A tryptophan on one of the target's helices is the most distinctive residue of this site, which also takes in neighbouring hydrophobic side chains and a short loop. The target is a DUF2384 domain-containing protein from Oxalobacteraceae, possibly just one domain of it, and the binder is a nanobody. All structures and outcomes here are computed predictions, plausible but not confirmed by measurement.

Target sequence: MTSATASKIPLPELESAIETLAIQVFKMVQESGNPAGFDASSWVRHWIHLPLPALGGKTPASYLSSSEGRRFISNVLAMTQSGAYA

Starting nanobody: QVQLVESGGGLVQAGGSLRLSCAASGSTHGIDRMGWYRQAPGKERELVAAIDLFTDSTYYADSVKGRFTISRDNAKNTVYLQMNSLKPEDTAVYYCAAEAMLFGRTYWGQGTQVTVSS

In silico complex, binder last:
């Protein structure tokens, strides 16, 4: 009974994915608004556990175990800013 | 869409206190930060205080730290700005803001005048 059965993504890879998404989110907030006091890392940690209608009720975290899923979630974020999911 | 109703502004002597309130109603999905901006004559609107609705972390502009406190009442969707030790330079129109940071969208209240006389 290894952690691989209980978790689909190792903690170092999850932290790296969060960091990458946080960089993206911070840039989006910088371009569109007032980033003062905004903690992008904390925002992403909250966001990845939200069930999203655009994902059929799944969470962004459930996609982060593969590079393909991480690219998909990055696209979901980018489309959110453009209003594609709004 | 979100509607913001502000109250609590007015005229006060230097050293005095005011408490601003901002009640949010309507669709609040996507809103992740609420706060207060102010705009004095001839100046740009500036962020004064904000609270992150995910984490309850607060932000204050340096000019108001130690004098202003932002808080909220989750049950009433209401944000407060307690302003103590007011100075004439705090004179401004204060705007409540509800922000969807990811969408780059800000909803504004109508503004309330705060005037601090010396």
């Amino acid at each position: 009974m290894t952690s691989a059965t209980a978790s689909k993504i190792p903690l170092p890879e999850l932290e790296s994915a969060i960091e990458t998404l946080a960089i993206q989110v911070f840039k989006m907030v910088q371009e569109s608004g007032n980033p003062a006091g905004f903690d992008a890392s904390s925002w992403v940690r909250h966001w990845i556990h939200l069930p999203l209608p655009a994902l059929g009720g799944k969470t962004p975290a459930s996609y982060l175990s593969s590079s393909e899923g991480r690219r998909f979630i990055s696209n979901v974020l980018a489309m959110t800013q453009s209003g594609a999911y709004a | 869409q979100v509607q913001l109703v502000e109250s609590g502004g007015g005229l006060v002597q230097a050293g005095g206190s005011l408490r601003l309130s901002c009640a949010a109603s309507g669709s609040t999905h996507g809103i992740d930060r609420m706060g207060w901006y102010r705009q004095a004559p001839g100046k740009e609107r500036e962020l004064v205080a904000a609270i992150d609705l995910f984490t309850d972390s607060t932000y204050y502009a340096d000019s108001v730290k130690g004098r202003f406190t932002i808080s909220r009442d989750n049950a009433k969707n209401t944000v407060y700005l307690q302003m103590n030790s007011l100075k004439p330079e705090d004179t401004a129109v204060y705007y409540c803001a509800a922000e969807a940071m990811l969408f780059g969208r800000t909803y504004w209240g109508q503004g309330t005048q705060v005037t601090v006389s010396s």

Numbering runs sequentially along each chain, with no antibody numbering scheme. Replacements are always in the nanobody, and each mutant is built on and compared with the baseline, the best design up to that point.

The first mutant combines p.Arg33Tyr in CDR1 with p.Phe54Arg in CDR2. Arg33 hydrogen-bonds to the backbone of target Asn34 and Ala36, and Phe54 rests against target Trp43 and His46. The pair is predicted to be deleterious. The model cannot place this mutant reliably, perhaps because tyrosine cannot reproduce arginine's backbone bonds, or because position 54 loses its ring.

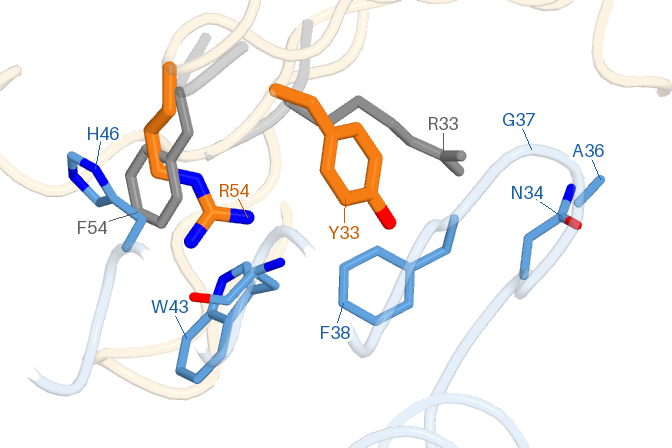
p.Arg33Tyr and p.Phe54Arg overlaid on the earlier pose near target Asn34, Ala36, Trp43 and His46, with old side chains gray, new ones orange and target residues blue. Here and below, any dashes link polar atoms that lie close in one sampled model; only those that persist from model to model count as bonds in the text.

Next come p.Phe54Tyr, p.Leu102Tyr and p.Arg105Lys. Phe54 lies on target Trp43 and His46. In CDR3, Leu102 sits among target Met28, Trp43, Leu77 and Thr80, while Arg105 has no lasting contact. The predicted effect is neutral. Tyr54 keeps both partners, as suits a similar ring, but Tyr102 retains only Trp43 and Thr80, and Lys105 stays clear of the target.

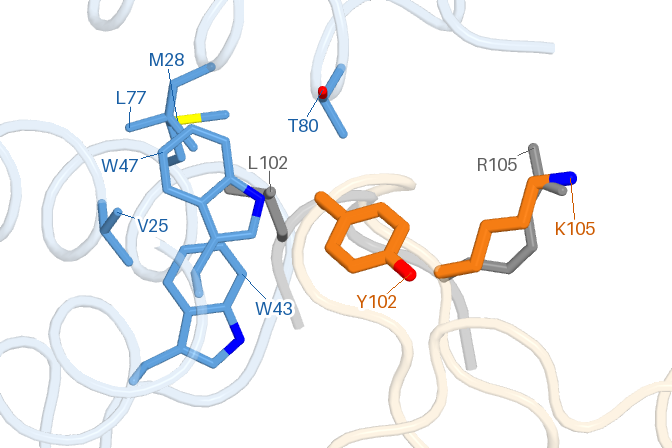
p.Leu102Tyr and p.Arg105Lys, with target Met28, Trp43, Leu77 and Thr80.

p.Arg33Gln and p.Phe103Ser alter the arginine bonded to the target's loop backbone and the CDR3 ring lying on target Thr80. A weaker binder is expected. No dependable pose emerges, and either glutamine's shorter reach or serine's small surface could be responsible.

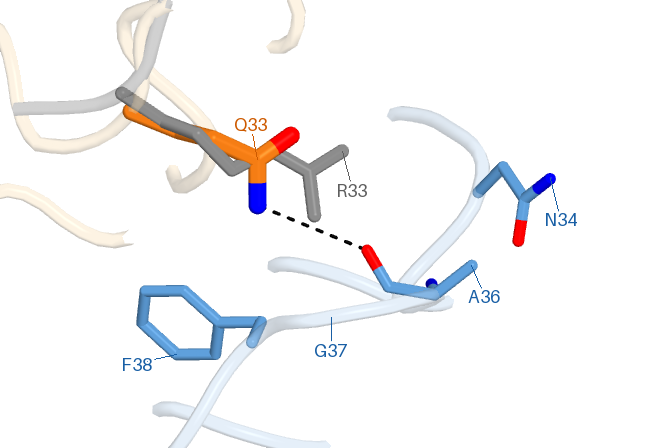
p.Arg33Gln beside target Asn34, Ala36, Gly37 and Phe38.

In the mutant with p.Tyr59Asn and p.Met101Trp, the outgoing residues are a CDR2 tyrosine against target Ala36 and Gly37 and a CDR3 methionine against target Val29 and Phe38. This combination is predicted to be deleterious, and its placement is uncertain. Tryptophan may be too bulky for that recess, or asparagine too small to cover the loop.

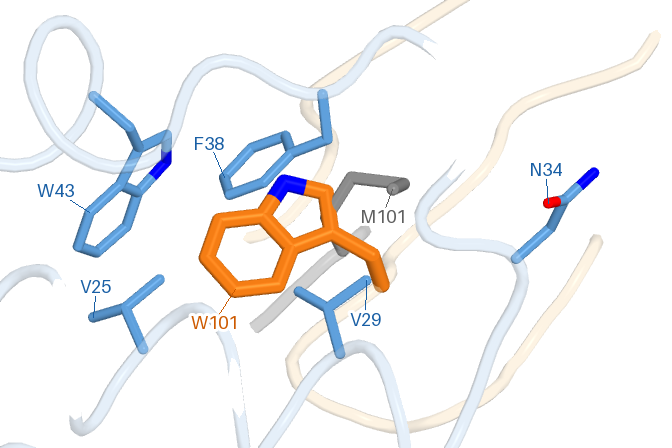
p.Met101Trp near target Val29, Phe38 and Trp43.

With p.Arg33Lys and p.Phe103Leu, the residues that meet the target's Asn34 and Ala36 backbone and its Thr80 receive chemically related substitutes. The mutant is expected to bind more weakly and has no well-defined pose. Lysine keeps the charge but lacks arginine's broad fan of hydrogen-bond donors, which may matter, although the loss of the ring at 103 could also contribute.

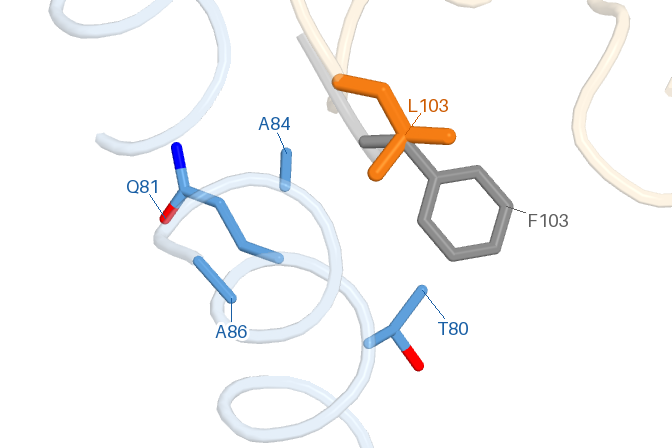
p.Phe103Leu near target Thr80 and Gln81.

p.Phe54Trp, made alone, enlarges the ring that meets target Trp43 and His46. It is predicted to be neutral. Trp54 holds those contacts and extends to target Trp47 and Leu50, so there seems to be room for a larger aromatic, though the extra surface brings no clear benefit.

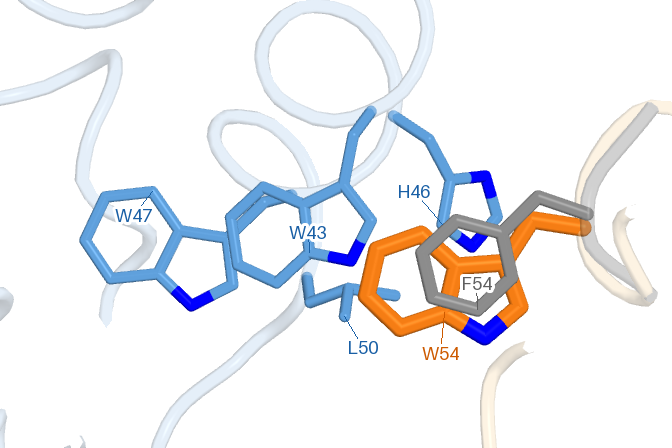
p.Phe54Trp with target Trp43, His46, Trp47 and Leu50.

Another mutant pairs p.Asp32Gly with p.Leu102Glu. Asp32, in CDR1, touches and hydrogen-bonds to target Trp43, and Leu102 occupies the largely hydrophobic patch around target Met28 and Leu77. The prediction is deleterious, with no trustworthy pose. Glycine has no side chain to make the bond, and a charged glutamate probably suits that patch poorly.

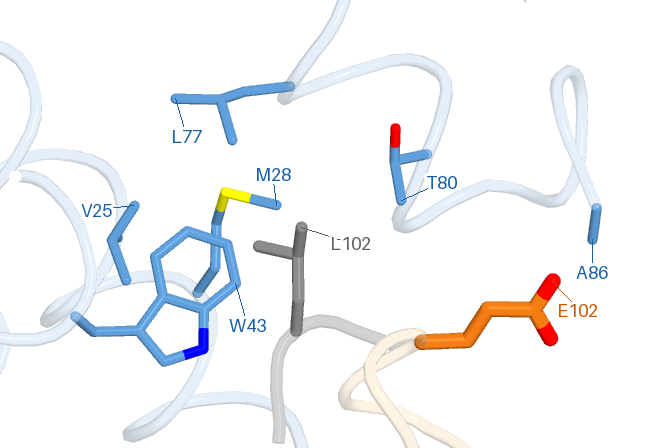
p.Leu102Glu overlaid on the earlier pose, among target Met28, Trp43, Leu77 and Thr80.

p.Phe103Lys and p.Gly104Ser change adjacent CDR3 residues, one resting on target Thr80 and the other grazing target Ser32. The result is predicted to be neutral. The pose is uncertain, however, so this is thin evidence that either position is tolerant.

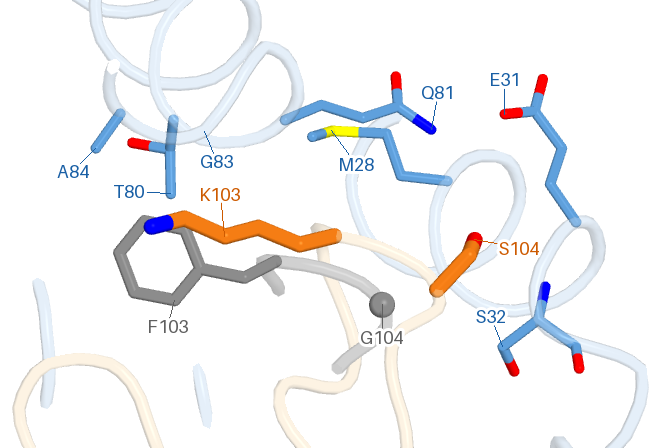
p.Phe103Lys and p.Gly104Ser near target Ser32, Thr80 and Gln81.

The next mutant carries p.Phe54Tyr, p.Thr55Ser and p.Met101Val. Phe54 contacts target Trp43 and His46, Thr55 only brushes target Ser42, and Met101 contacts target Val29 and Phe38. Together they are predicted to be beneficial, and all three enter the baseline.

Tyr54 adds target Ser42 to its partners, Ser55 touches and hydrogen-bonds to target Asp39, and the compact Val101 keeps methionine's contacts. Elsewhere, binder Asp52 bonds to the backbone of target Asp39, binder Asp32 reaches target Phe38, and binder Arg33 takes over the contact with target Gly37 from binder Tyr59. The smaller side chains may let the nanobody settle closer to the target loop, but no single replacement can be credited.

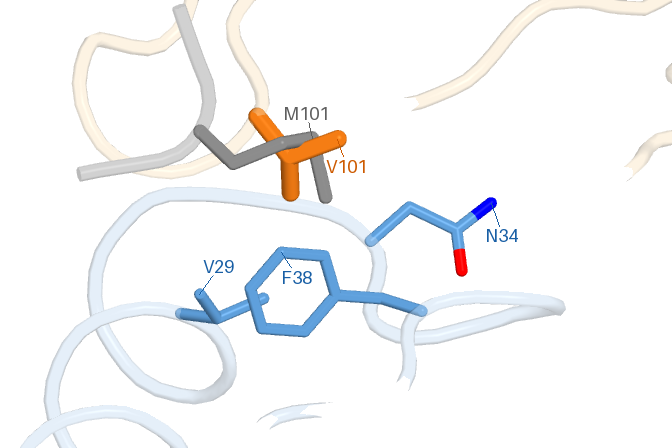
p.Met101Val beside target Val29, Asn34 and Phe38.

p.Leu102Tyr is now made alone. In this baseline, Leu102 touches target Met28 and Trp43, and its backbone hydrogen-bonds to target Gln81. The mutant is expected to be a stronger binder and becomes the baseline.

Tyr102 spreads across target Val25, Met28, Val29, Trp43, Leu77 and Gln81, keeps the bond to Gln81 and gains one to the backbone of Leu77. Binder Tyr54 also bonds to target His46, and binder Phe103 reaches target Trp43. The ring probably fills the hydrophobic pocket while its hydroxyl finds a polar partner. The same replacement belonged to an earlier neutral mutant, so its value seems to depend on the surrounding residues.

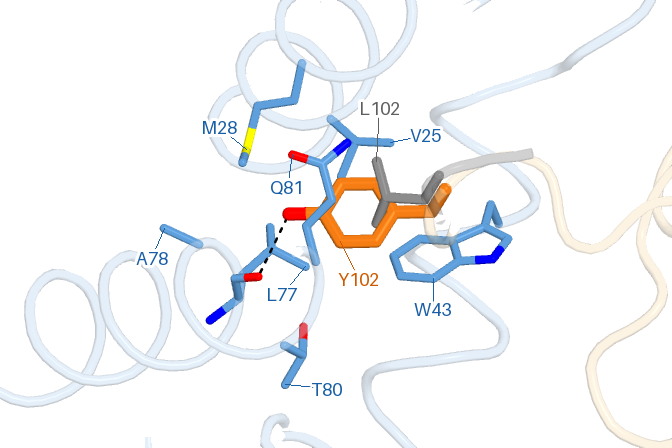
p.Leu102Tyr among target Val25, Met28, Trp43, Leu77 and Gln81.

In CDR2, p.Leu53Gly replaces a residue with no persistent target contact, and p.Ser57Arg one that just skims target Asp39. This pair is predicted to be strongly deleterious. Arg57 forms a salt bridge with Asp39, yet binder Tyr54 loses its bond to target His46 and binder Phe103 leaves target Trp43. Gly53 makes no contact, but its flexibility might unsettle CDR2.

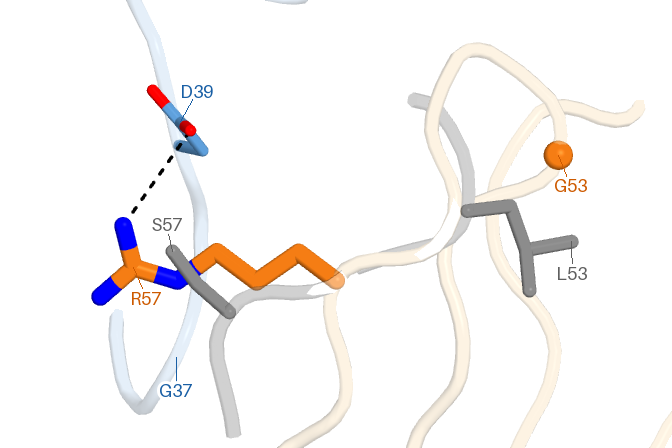
p.Ser57Arg and p.Leu53Gly, with target Gly37 and Asp39.

p.Tyr59Lys, p.Val101Pro and p.Tyr102Trp are combined next. Tyr59 covers target Ala36, Val101 meets target Val29 and Phe38, and Tyr102 fills the pocket by target Leu77. A much weaker binder is expected, and the model finds no convincing placement. Proline could distort CDR3, and tryptophan is larger than tyrosine and lacks its hydroxyl, but the effects cannot be separated.

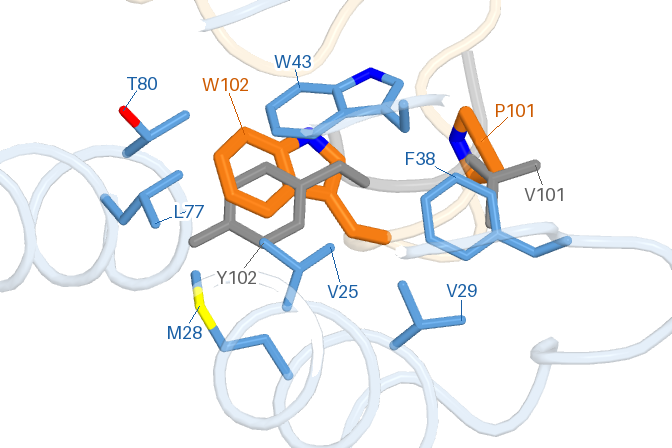
p.Tyr102Trp and p.Val101Pro near target Val25, Val29, Phe38, Trp43 and Leu77.

The mutant with p.Ser55Met, p.Tyr59Phe and p.Tyr102Gln changes the serine bonded to target Asp39, the ring on target Ala36 and the tyrosine in the pocket. These replacements are predicted to be highly deleterious, leaving the pose unresolved. Methionine cannot donate serine's hydrogen bond, and glutamine probably fills a hydrophobic pocket less well than a ring does.

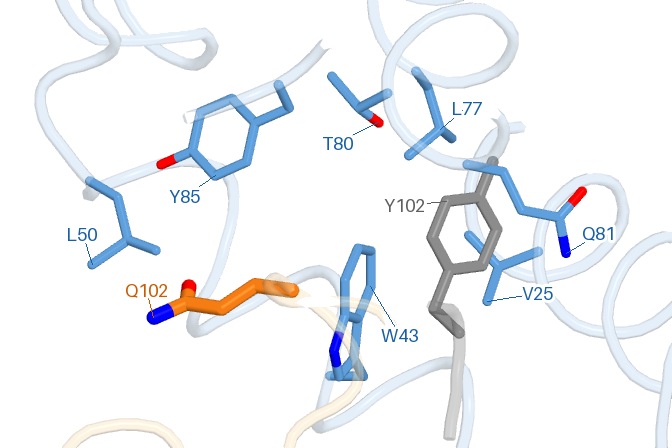
p.Tyr102Gln overlaid on the earlier pose, near target Val25, Trp43, Leu77 and Gln81.

p.Asp32Ser shortens the residue that touches target Phe38 and bonds to target Trp43, while p.Arg105Lys changes one with no regular contact. The expected result is a far weaker binder, without a reliable pose. Loss of the bond to Trp43 is a possible cause in this baseline, though the two replacements are not tested apart.

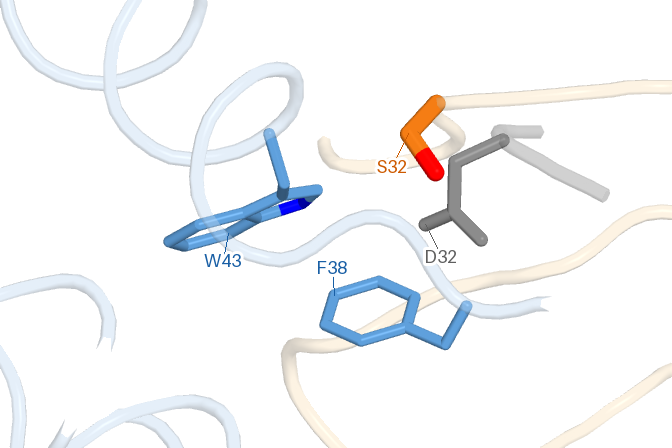
p.Asp32Ser beside target Phe38 and Trp43.

p.Arg33Val and p.Tyr54Asn follow. Arg33 holds the backbone of target Asn34 and Ala36 and touches Gly37, while Tyr54 lies along target Ser42, Trp43 and His46, bonding to the histidine. The predicted effect is severely deleterious, and the mutant cannot be positioned with confidence. Valine has no side-chain donors and asparagine no ring, so both footholds are probably compromised.

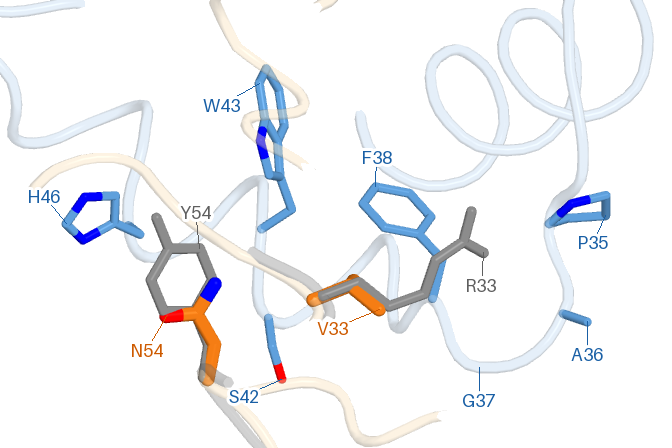
p.Arg33Val and p.Tyr54Asn overlaid on the earlier pose, with target Ala36, Gly37, Ser42, Trp43 and His46.

With p.Tyr54Trp and p.Ser55Tyr, larger side chains replace the CDR2 neighbours that bond to target His46 and Asp39. This mutant is expected to bind much more weakly, and its pose is in doubt. Tryptophan alone was tolerated at 54 in the starting design, so crowding by Tyr55 is a plausible cause, as is the loss of the Tyr54 hydroxyl.

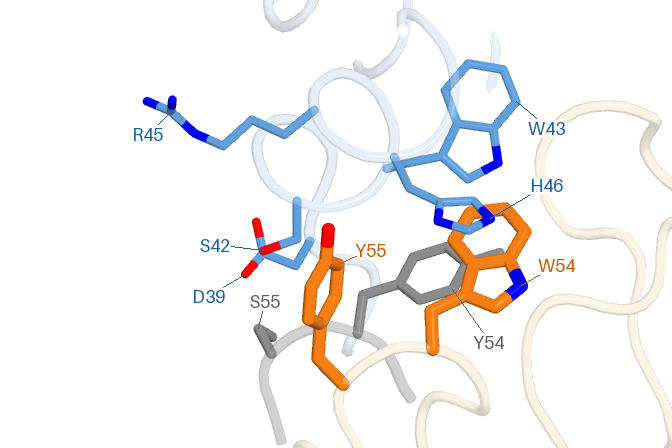
p.Tyr54Trp and p.Ser55Tyr near target Asp39, Ser42, Trp43 and His46.

The next pair is p.Thr28Ile, at a CDR1 position with no stable target contact, and p.Ser57Arg, at the serine skimming target Asp39. It is predicted to be beneficial, and both replacements join the baseline.

Arg57 lies against Asp39 and forms a salt bridge with it, Ile28 stays off the target, and binder Phe103 gives up a contact with target Tyr85. Charge pairing is the likeliest source of the gain, although an indirect effect of Ile28 is possible. The same bridge appeared in the much poorer mutant containing Gly53, which points to the glycine as the liability there.

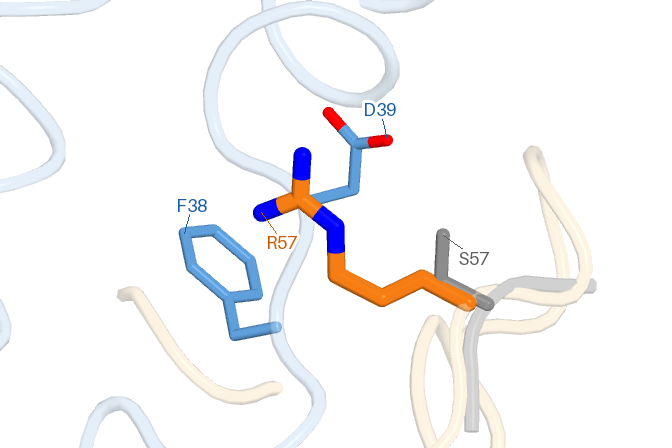
p.Ser57Arg with target Phe38 and Asp39.

p.Leu53Gly and p.Asp56Gly in CDR2, with p.Ala100Gln in CDR3, replace residues that make no sustained contact with the target. The mutant is expected to be a weaker binder. The new residues make none either, but binder Arg57 loses its salt bridge and binder Phe103 leaves target Trp43. Glycines may loosen the loop that presents Arg57, in keeping with the other Gly53 mutant.

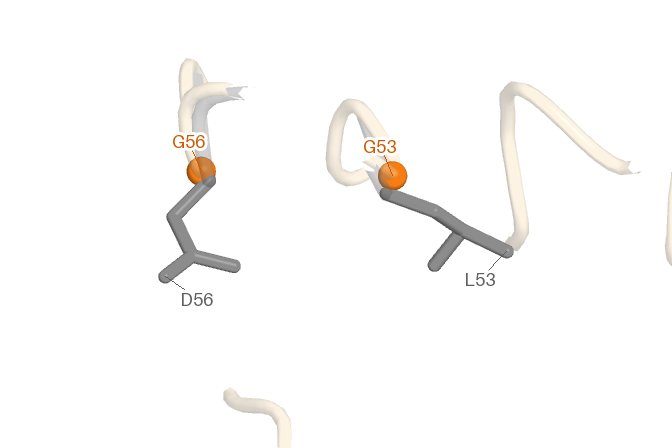
p.Leu53Gly and p.Asp56Gly, with no target residue near enough to be drawn.

Another mutant combines p.His29Asp, p.Asp32Ser and p.Arg105Lys. Of the old residues, only Asp32 engages the target, at Phe38 and Trp43. The set is predicted to be neutral, so the baseline stands. Ser32 only grazes those rings, and the other two remain out of contact. The contacts do not explain why p.Asp32Ser and p.Arg105Lys are tolerated here after faring so badly earlier, but the bond to Trp43 appears dispensable in this setting.

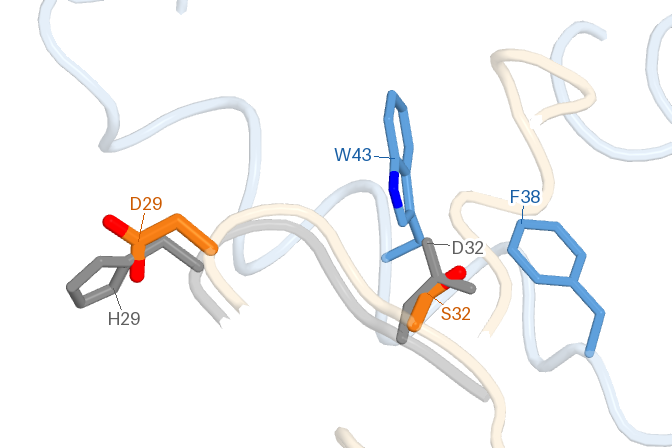
p.Asp32Ser and p.His29Asp, with target Phe38 and Trp43.

The best design overall carries p.Thr28Ile, p.Phe54Tyr, p.Thr55Ser, p.Ser57Arg, p.Met101Val and p.Leu102Tyr. It is expected to be a much stronger binder than the starting nanobody, with moderate confidence in its modelled interface.

Final nanobody: QVQLVESGGGLVQAGGSLRLSCAASGSIHGIDRMGWYRQAPGKERELVAAIDLYSDRTYYADSVKGRFTISRDNAKNTVYLQMNSLKPEDTAVYYCAAEAVYFGRTYWGQGTQVTVSS

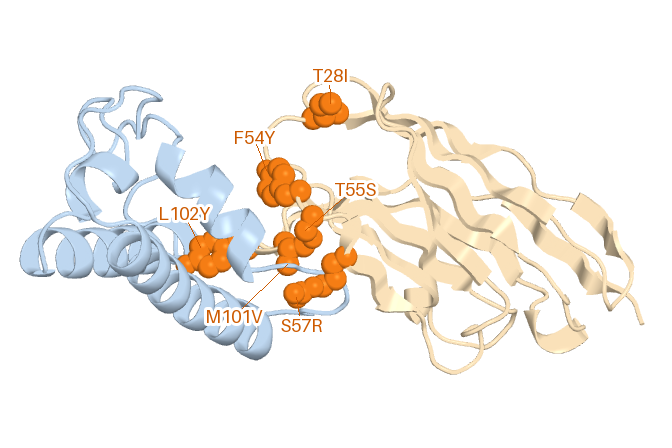
The final complex, with the target pale blue, the binder pale orange and side chains that differ from the start as orange spheres.

The predictions favor a binder that surrounds target Trp43 with aromatic rings. Tyrosine at binder position 102 has the clearest support, filling the pocket of target Val25, Met28, Trp43 and Leu77 and bonding to the Leu77 backbone. Binder Tyr54 covers target Ser42, Trp43 and His46, and binder Phe103 lies on target Trp43, Thr80 and Gln81. A compact hydrophobic residue such as valine suits position 101, facing target Val29 and Phe38.

Along the target loop, the predictions favor polar partners: binder Arg33 for the backbone of Asn34 and Ala36, and binder Asp52, a small Ser55 and a positive Arg57 around Asp39. Binder Tyr59 covers target Ala36, and binder Asp32 bonds to target Trp43, though its importance varies with context.

The predictions disfavor replacing Arg33 or Tyr59, losing the ring at 54, adding bulk at 55, placing tryptophan or proline at 101, and putting glutamate, glutamine or tryptophan at 102. These cautions all come from combined replacements, so each is tentative. Glycine at 53 also looks best avoided, since a residue that stays off the target may still hold its neighbours in place.